# Minibinder substitutions against an Actinoplanes MarR family regulator

The target was a MarR family winged helix-turn-helix transcriptional regulator from Actinoplanes.

Target sequence: MVTTAEEMPVAPDDTEPPMHTTALSALAPLSFGTLTLWRAMHNFANDMLLELGLYPGQELILLQLYDADGQTHTDLQRAVRLDHSTVSRTVRRMEQAGLLTRSPGEKDKRAMVVSLTEQGRALQPRVVELWSTVETVMTEILTNDQQSDFIELASRLEQKLLTARLNARRTSS

Starting binder sequence: PPGMTLEERARRAERLARRFRRLFFRYKDARAAGASPEELGRIARRILRVIRRLERLGPSFTASFHLVQFKKELASR

Here is the predicted structure of the unmutated complex.
């Protein structure tokens, strides 16, 4: 990919003005810290998911179905907070891999229902262990109080952003 | 119970998950404070009851995840 080893400027001299550098982490520490934390956790989990033969995002669908099998596309979209096309593509790939099936709903045949196969259900213990490992790695440097505070703050920030997004969509026409 | 909506089941599961976390933190604090095996056993039984209630409610991933978390804590000696 990128292999640039070094691109240091020519040695500084006494007359050269100091460089002004403002990192995003200094300008927007909450936003940048949240983004990089998510990326680190995501990459760590995805390495383990690949060992299970899962592509990124598929585990989110599995998590929903493990707890409530037989959900509609709309149910899944809301639960995983992804748009329709992304969920459709993910579900199609998982069906092709034999992890789930789609069928018309009993009460509303227009609503496609997504259900686990035996193969998809059999992965549950490994997916449980995966996320238990991620949780353990993240929490082992935290006190109980720090964990509680982080969970509370993360939830409040998520709700604030969800509300702000809804309000912005109402006013941007 | 039969006929429960996905939303009601999710709310109940969330309440049980929060109760698990409170009991789990209580267990860890009590052990660090040198609580008796009897006191630790009482808290552990409450933790397991929450996990069983999750199992009966139906969210098998959530129940299994909490069981694995608790087992890892028990083994961390």
């Amino acid at each position: 990919m990128v292999t640039t080893a070094e691109e240091m400027p020519v040695a500084p001299d006494d007359t050269e003005p100091p460089m002004h550098t403002t990192a995003l982490s200094a300008l927007a520490p909450l936003s940048f810290g949240t983004l990089t934390l998510w990326r680190a956790m995501h990459n760590f989990a995805n390495d383990m998911l690949l060992e299970l033969g899962l592509y990124p995002g598929q585990e989110l669908i599995l998590l929903q179905l493990y707890d409530a099998d037989g959900q509609t596309h709309t149910d899944l979209q809301r639960a995983v907070r992804l748009d329709h096309s992304t969920v459709s593509r993910t579900v199609r790939r998982m069906e092709q891999a034999g992890l789930l099936t789609r069928s018309p709903g009993e009460k509303d045949k227009r609503a496609m229902v997504v259900s686990l196969t035996e193969q998809g259900r059999a992965l549950q213990p490994r997916v449980v262990e995966l996320w238990s490992t991620v949780e353990t790695v993240m929490t082992e440097i935290l006190t109980n109080d720090q964990q509680s505070d982080f969970i509370e703050l993360a939830s409040r920030l998520e709700q604030k952003l969800l509300t702000a997004r809804l309000n912005a969509r109402r006013t941007s026409s | 119970p039969p006929g429960m909506t996905l939303e009601e089941r999710a709310r109940r599961a969330e309440r049980l998950a929060r109760r698990f976390r409170r009991l789990f933190f209580r267990y860890k604090d009590a052990r660090a404070a040198g609580a008796s095996p009897e006191e630790l056993g009482r808290i552990a039984r409450r933790i397991l009851r929450v996990i069983r209630r999750l199992e009966r409610l139906g969210p098998s991933f959530t129940a299994s995840f909490h069981l694995v978390q608790f087992k890892k804590e028990l083994a961390s000696r």

All structures and binding outcomes here are computed predictions, with no affinity measurements behind them.

## F61E/K72R

The first mutant changed two residues in helix 3 of the binder. Phe61 had rested against the target's Leu63, Tyr66, Val127 and Val128, with its backbone hydrogen-bonded to Asp67. Lys72 had formed a salt bridge with the target's Glu129 and touched Ser132.

The pair was predicted to bind far more weakly than the starting design, which remained the template (the best design so far, on which each mutant was built). No reliable binding mode emerged. Burying a carboxylate among nonpolar side chains is a plausible cause, although the two effects could not be separated.

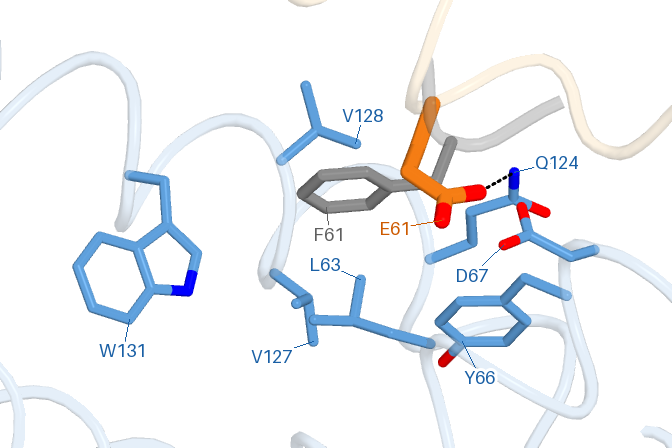
Position 61 in F61E is shown near the target's Leu63, Tyr66, Val127 and Val128, with the old side chain gray, the new one orange and target residues blue. Dashes in these pictures mark polar contacts in a single prediction; the text counts only contacts that most of the models share.

## F61Y

This substitution added a hydroxyl to the binder's Phe61 ring, which lay in the patch formed by the target's Leu63, Tyr66, Val127 and Val128. The result was a large predicted loss, and the complex could not be modelled with confidence. A hydroxyl can be hard to accommodate in a nonpolar site, but no dependable contacts were available to test that idea.

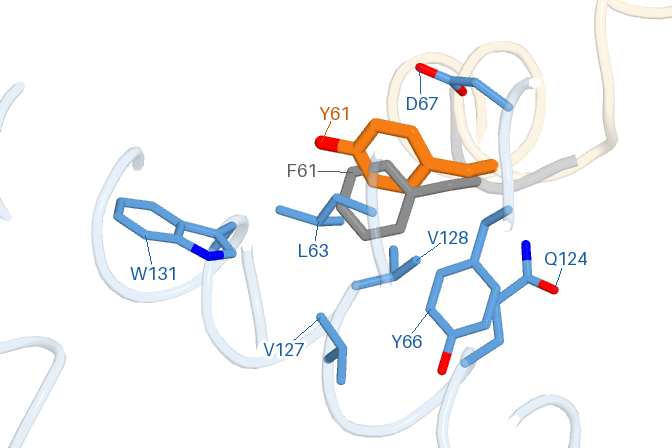
F61Y is shown with the target's Leu63, Tyr66, Asp67, Val127 and Val128.

## F65R

The binder's Phe65, one turn further along helix 3, had lain against the target's Trp131, Ser132 and Glu135. Arginine in its place was predicted to diminish binding sharply. The mutant had no well-defined position on the target. Despite the nearby Glu135, a flexible, charged chain was probably a poor substitute for a flat ring beside Trp131.

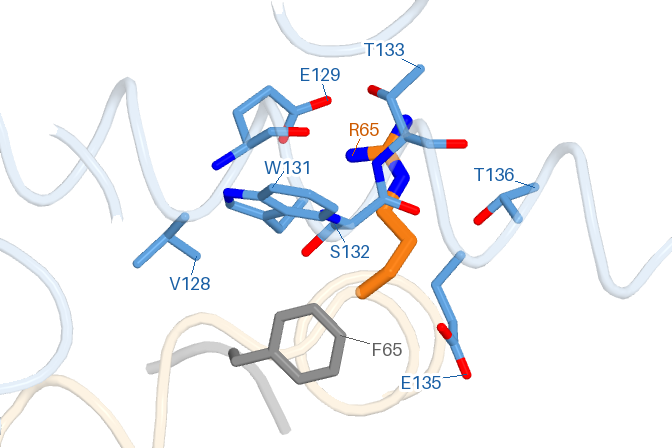
F65R, laid onto the earlier design's pose, is shown with the target's Trp131, Ser132 and Glu135.

## F65V

Here a small, branched, nonpolar side chain replaced the binder's Phe65 next to the target's Trp131, Ser132 and Glu135. The mutant underperformed badly in silico and gave no trustworthy complex. Hydrophobic character alone was apparently not enough, perhaps because valine is too short to cover the same surface and is less suited to a helix.

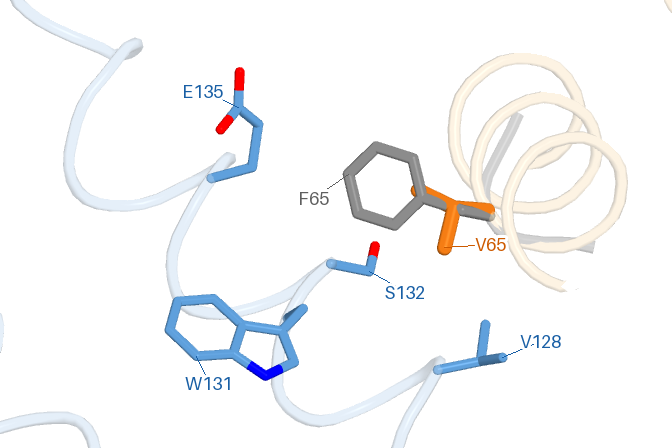
F65V is shown with the target's Val128, Trp131, Ser132 and Glu135.

## F65L/V68I

Leucine replaced the binder's Phe65 beside the target's Trp131, while isoleucine replaced the binder's Val68, which had touched the target's Val128. Together they were predicted to be very harmful, and the binder's placement became uncertain. The result fitted a need for an aromatic ring at position 65, though the larger residue at 68 might also have contributed.

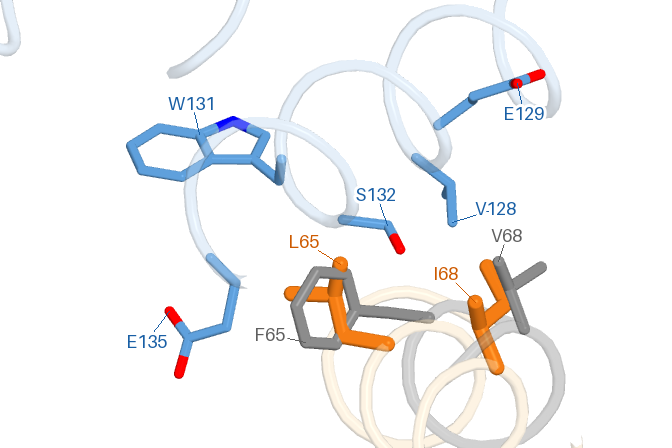
F65L/V68I is shown with the target's Val128, Trp131, Ser132 and Glu135.

## F61T

Threonine replaced the binder's Phe61, whose ring had spanned the target's Leu63, Tyr66, Val127 and Val128. Predicted binding was much weaker, with no credible bound arrangement. A short, partly polar side chain would probably leave most of this hydrophobic patch uncovered.

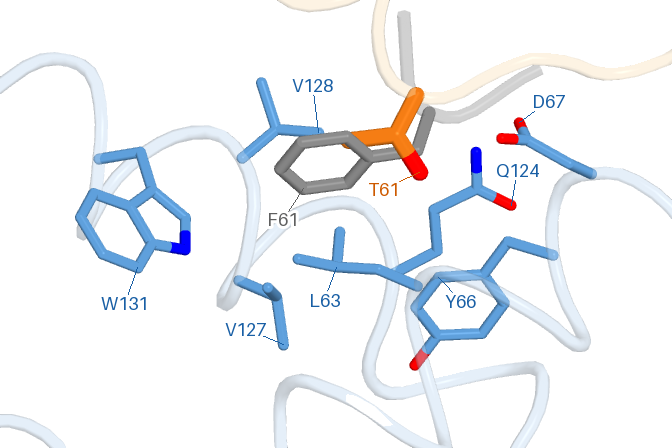
F61T is shown with the target's Leu63, Tyr66, Val127 and Val128.

## E73Y

Glu73, in helix 3 of the binder, had made no consistent contact with the target. Changing it to tyrosine produced a predicted gain, and this mutant became the template. Tyr73 had no lasting contact with the target either, so the contacts did not explain the improvement. An indirect effect through the binder's charge or conformation was possible.

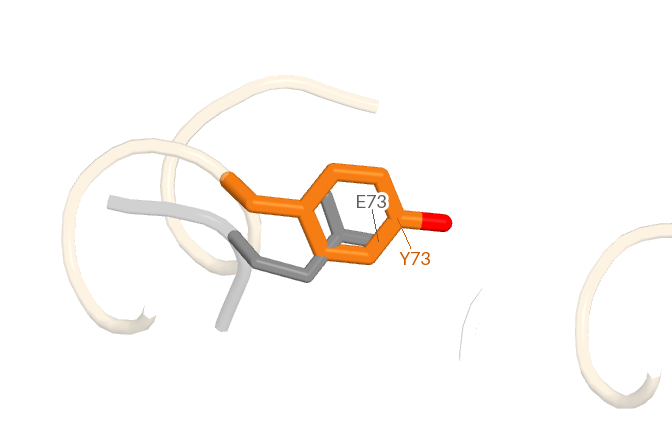
E73Y is shown on the binder, with no target residue close enough to be drawn.

## F61Y on the E73Y template

With Tyr73 in place, tyrosine was again substituted for the binder's Phe61, the ring facing the target's Leu63, Tyr66, Val127 and Val128. The mutant fell far below the template in silico. Once more the complex was too uncertain to interpret, so the change at position 73 had not made the binder tolerant of this hydroxyl.

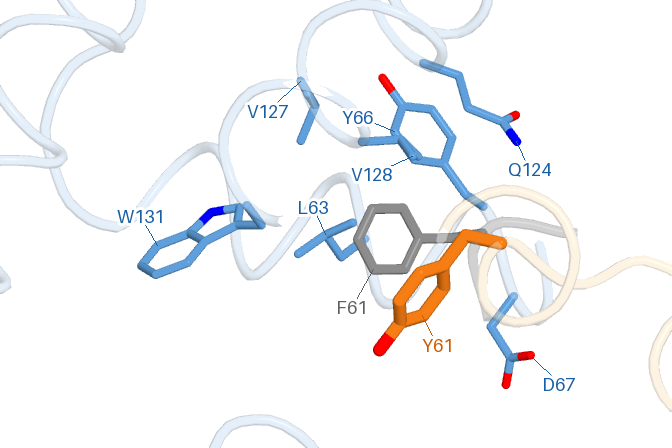
F61Y on the E73Y template is shown with the target's Leu63, Tyr66, Val127 and Val128.

## S64Q

Ser64, in the binder's helix 3, had touched the target's Val128. Lengthening it to glutamine was predicted to be harmless but no real help, and it was not carried forward.

Gln64 kept the Val128 contact and formed a hydrogen bond with the target's Gln124. Meanwhile, the binder's Ser60 lost its hydrogen bond to the backbone of the target's Tyr66. These changes may have offset each other, or the new bond may have been worth little, as is common where water competes.

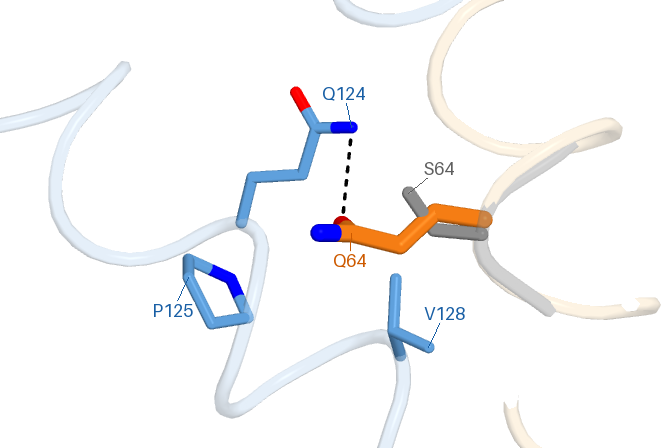
S64Q is shown with the target's Gln124, Pro125 and Val128.

## F25Q

In helix 1 of the binder, Phe25 had leaned against the target's Asn144 and Gln147 and made a backbone hydrogen bond to Asn144. Glutamine here was predicted to diminish binding severely, and no convincing complex was obtained. Although these target residues are polar, the broad, rigid ring may have covered them better than a flexible amide could.

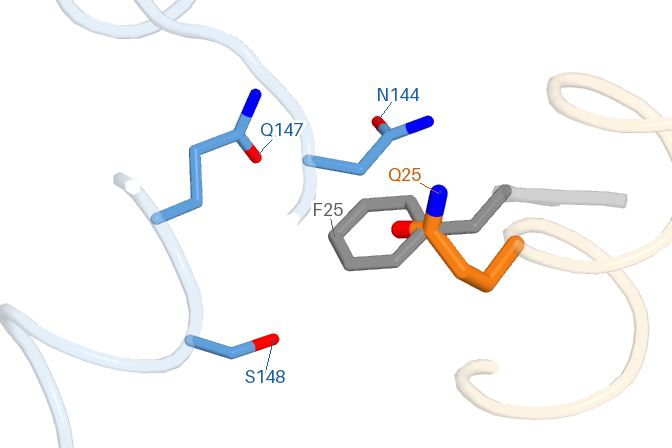
F25Q is shown with the target's Asn144, Gln147 and Ser148.

## R21I

The binder's Arg21, also in helix 1, had lain against the target's Ile151 and was changed to isoleucine. A large predicted loss followed, leaving the docking unresolved. Arginine's long aliphatic stem can contact a nonpolar residue while its charged tip stays in water. Isoleucine may have lacked the reach to do this, even though it matched its neighbor chemically.

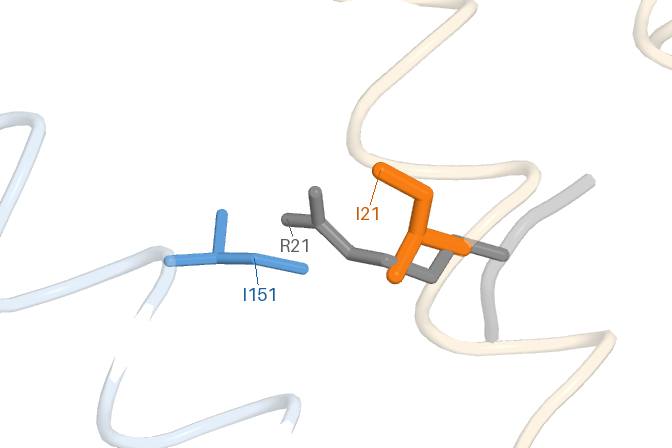
R21I is shown beside the target's Ile151.

## P59A/F61Y

Pro59, in the binder's loop before helix 3, had touched the target's Asp67 and was changed to alanine. Tyrosine also replaced the binder's Phe61 against the target's Leu63, Tyr66, Val127 and Val128. This mutant outperformed the template in silico, and both substitutions were carried forward alongside E73Y.

Ala59 still touched Asp67, and Tyr61 kept the same partners as phenylalanine, including the backbone hydrogen bond to Asp67. The binder's Ser60 lost its bond to the backbone of the target's Tyr66, and nothing in the contacts accounted for the gain. Because F61Y alone had been a large predicted loss on the same template, the effect of tyrosine depended on position 59. Removing proline's constraint may have let the loop adjust to the larger side chain. P59A was never tested alone.

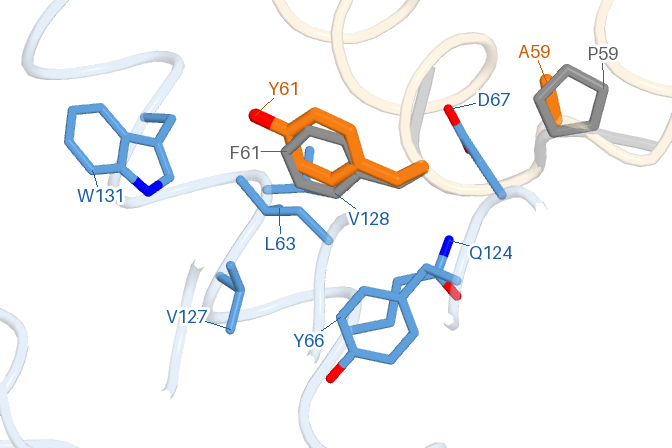
P59A/F61Y is shown with the target's Leu63, Tyr66, Asp67, Val127 and Val128.

## S60D/Y61F

At the start of helix 3, the binder's Ser60 had made backbone hydrogen bonds to the target's Asp67 and Gln124, and a side-chain bond to Gln124. It became aspartate, while the binder's Tyr61, in the patch around the target's Leu63 and Val127, reverted to phenylalanine. The combination was predicted to bind far more weakly.

Phe61 retained the contacts of tyrosine. Asp60 kept the backbone bonds but lost the side-chain bond to Gln124, and it brought a negative charge close to Asp67. That loss and charge repulsion offered a likely explanation, although neither substitution was isolated on this template.

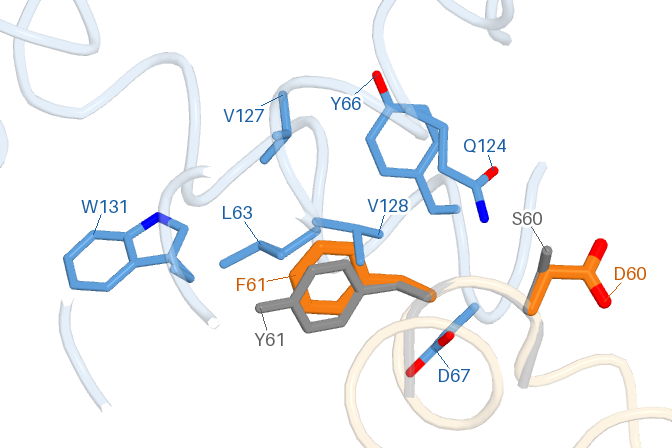
S60D/Y61F is shown with the target's Tyr66, Asp67, Gln124, Val127 and Val128.

## Q69M

In the current template, Gln69 of the binder's helix 3 touched the target's Glu135 and hydrogen-bonded to Thr136. Methionine was predicted to boost binding, and the mutant became the new template.

Met69 gave up the Thr136 bond and settled against the target's Ser132 and Glu135. The binder's Lys72 also gained hydrogen bonds to the target's Ser132 and Thr133. A flexible, nonpolar chain may have fitted this surface more closely and helped position the lysine.

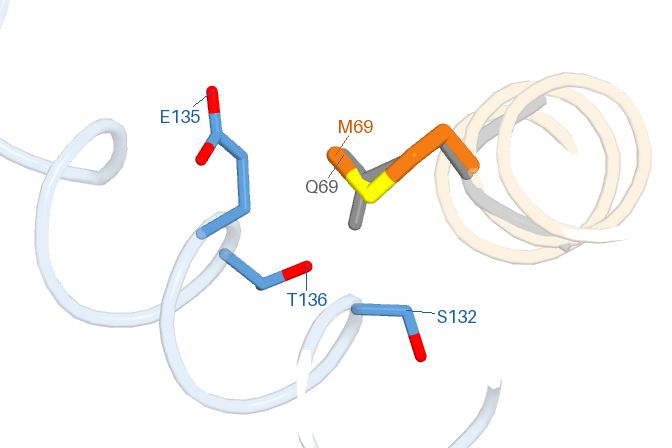
Q69M is shown with the target's Ser132, Glu135 and Thr136.

## G58P

Gly58, in the binder's loop before helix 3, had only grazed the target's Tyr66 and Asp67. Proline there was predicted to be strongly harmful, and the model no longer placed the binder reliably. Glycine permits backbone angles that proline cannot adopt, so the substitution may have distorted the loop that presents the following residues to Asp67.

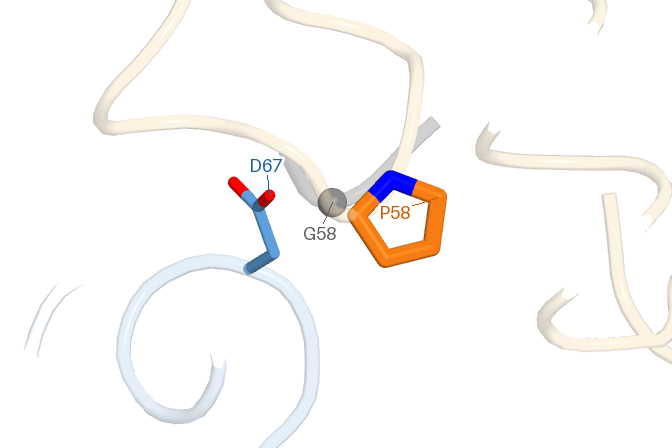
G58P is shown beside the target's Asp67.

## F65D

Aspartate replaced the binder's Phe65 against the target's Trp131, Ser132 and Glu135. This brought a large predicted loss and no dependable structure for the complex. Like the other replacements at this position, it removed the aromatic surface beside Trp131, and its charge could also have repelled Glu135.

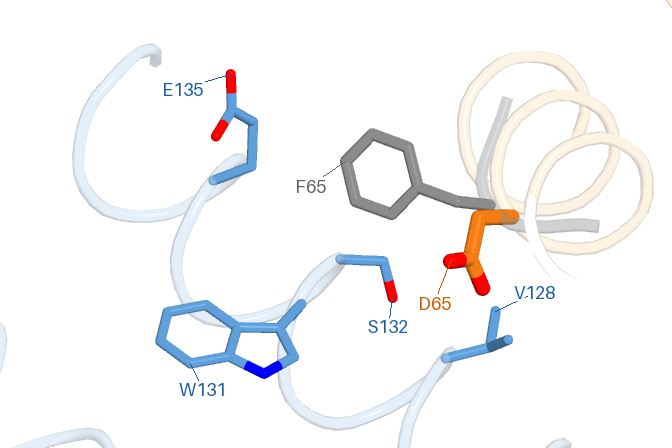
F65D, laid onto the earlier design's pose, is shown with the target's Val128, Trp131, Ser132 and Glu135.

## L6F/M69A

Leu6, in helix 1 of the binder, had touched the target's Gln71 and Asp75 and was enlarged to phenylalanine. The binder's Met69, which had rested on the target's Ser132 and Glu135, was shortened to alanine. The mutant underperformed in silico and was not kept.

Phe6 retained leucine's partners and also reached the target's Ala68 and Gly70. Ala69 merely brushed Ser132, and the binder's Lys72 lost its hydrogen bond to the target's Thr133. Reduced packing at position 69 may have outweighed any benefit at position 6, but the separate effects were unknown.

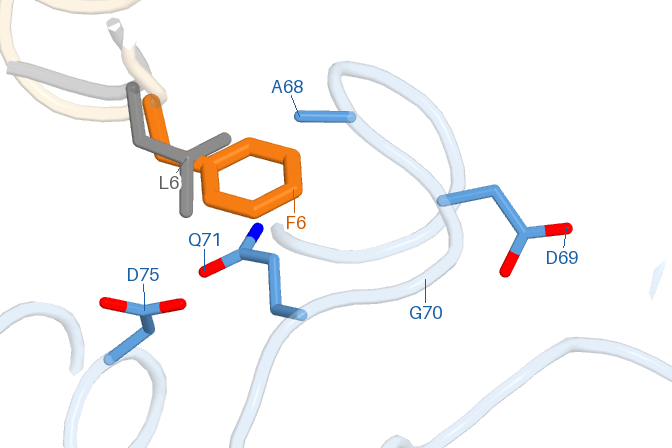
L6F is shown with the target's Ala68, Gly70, Gln71 and Asp75.

## The final design

The best design overall carried P59A/F61Y/Q69M/E73Y. It was predicted to bind far more tightly than the starting design, and its interface was modelled with confidence.

Final binder sequence: PPGMTLEERARRAERLARRFRRLFFRYKDARAAGASPEELGRIARRILRVIRRLERLGASYTASFHLVMFKKYLASR

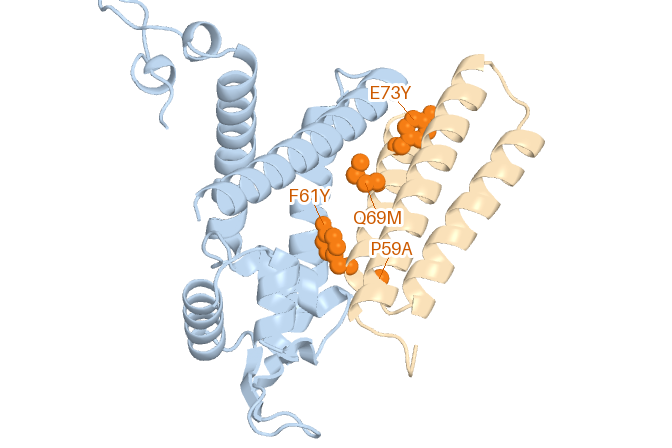
The final complex is shown with the target pale blue, the binder pale orange and the side chains that differ from the start as orange spheres.

## What the predictions favored

The predictions favored aromatic residues at binder positions 61 and 65 in helix 3. Position 61 covered the target's Leu63, Tyr66, Val127 and Val128, with tyrosine favored only alongside Ala59. Position 65 called for phenylalanine beside the target's Trp131. Further along, methionine at 69 suited the target's Ser132 and Glu135, while the binder's Lys72 paired with Glu129 and bonded to Ser132 and Thr133. Tyrosine at 73 was favored without a clear interface role.

The best model also held the target's Asp67 and Gln124 through hydrogen bonds from binder residues 60 to 62, with serine at 60 and glycine at 58 in the preceding loop. In helix 1, the predictions preferred the long Arg21 against the target's Ile151 and the Phe25 ring against Asn144 and Gln147. The binder's Lys28 and Asp29 also bonded to Asn144, though neither was varied.

The changes to avoid, on this computed evidence, were small or charged replacements for the aromatic residues at 61 and 65, glutamine at 25, isoleucine at 21 and proline at 58. Aspartate at 60 and alanine at 69 were also suspect, but each was seen only with a second substitution.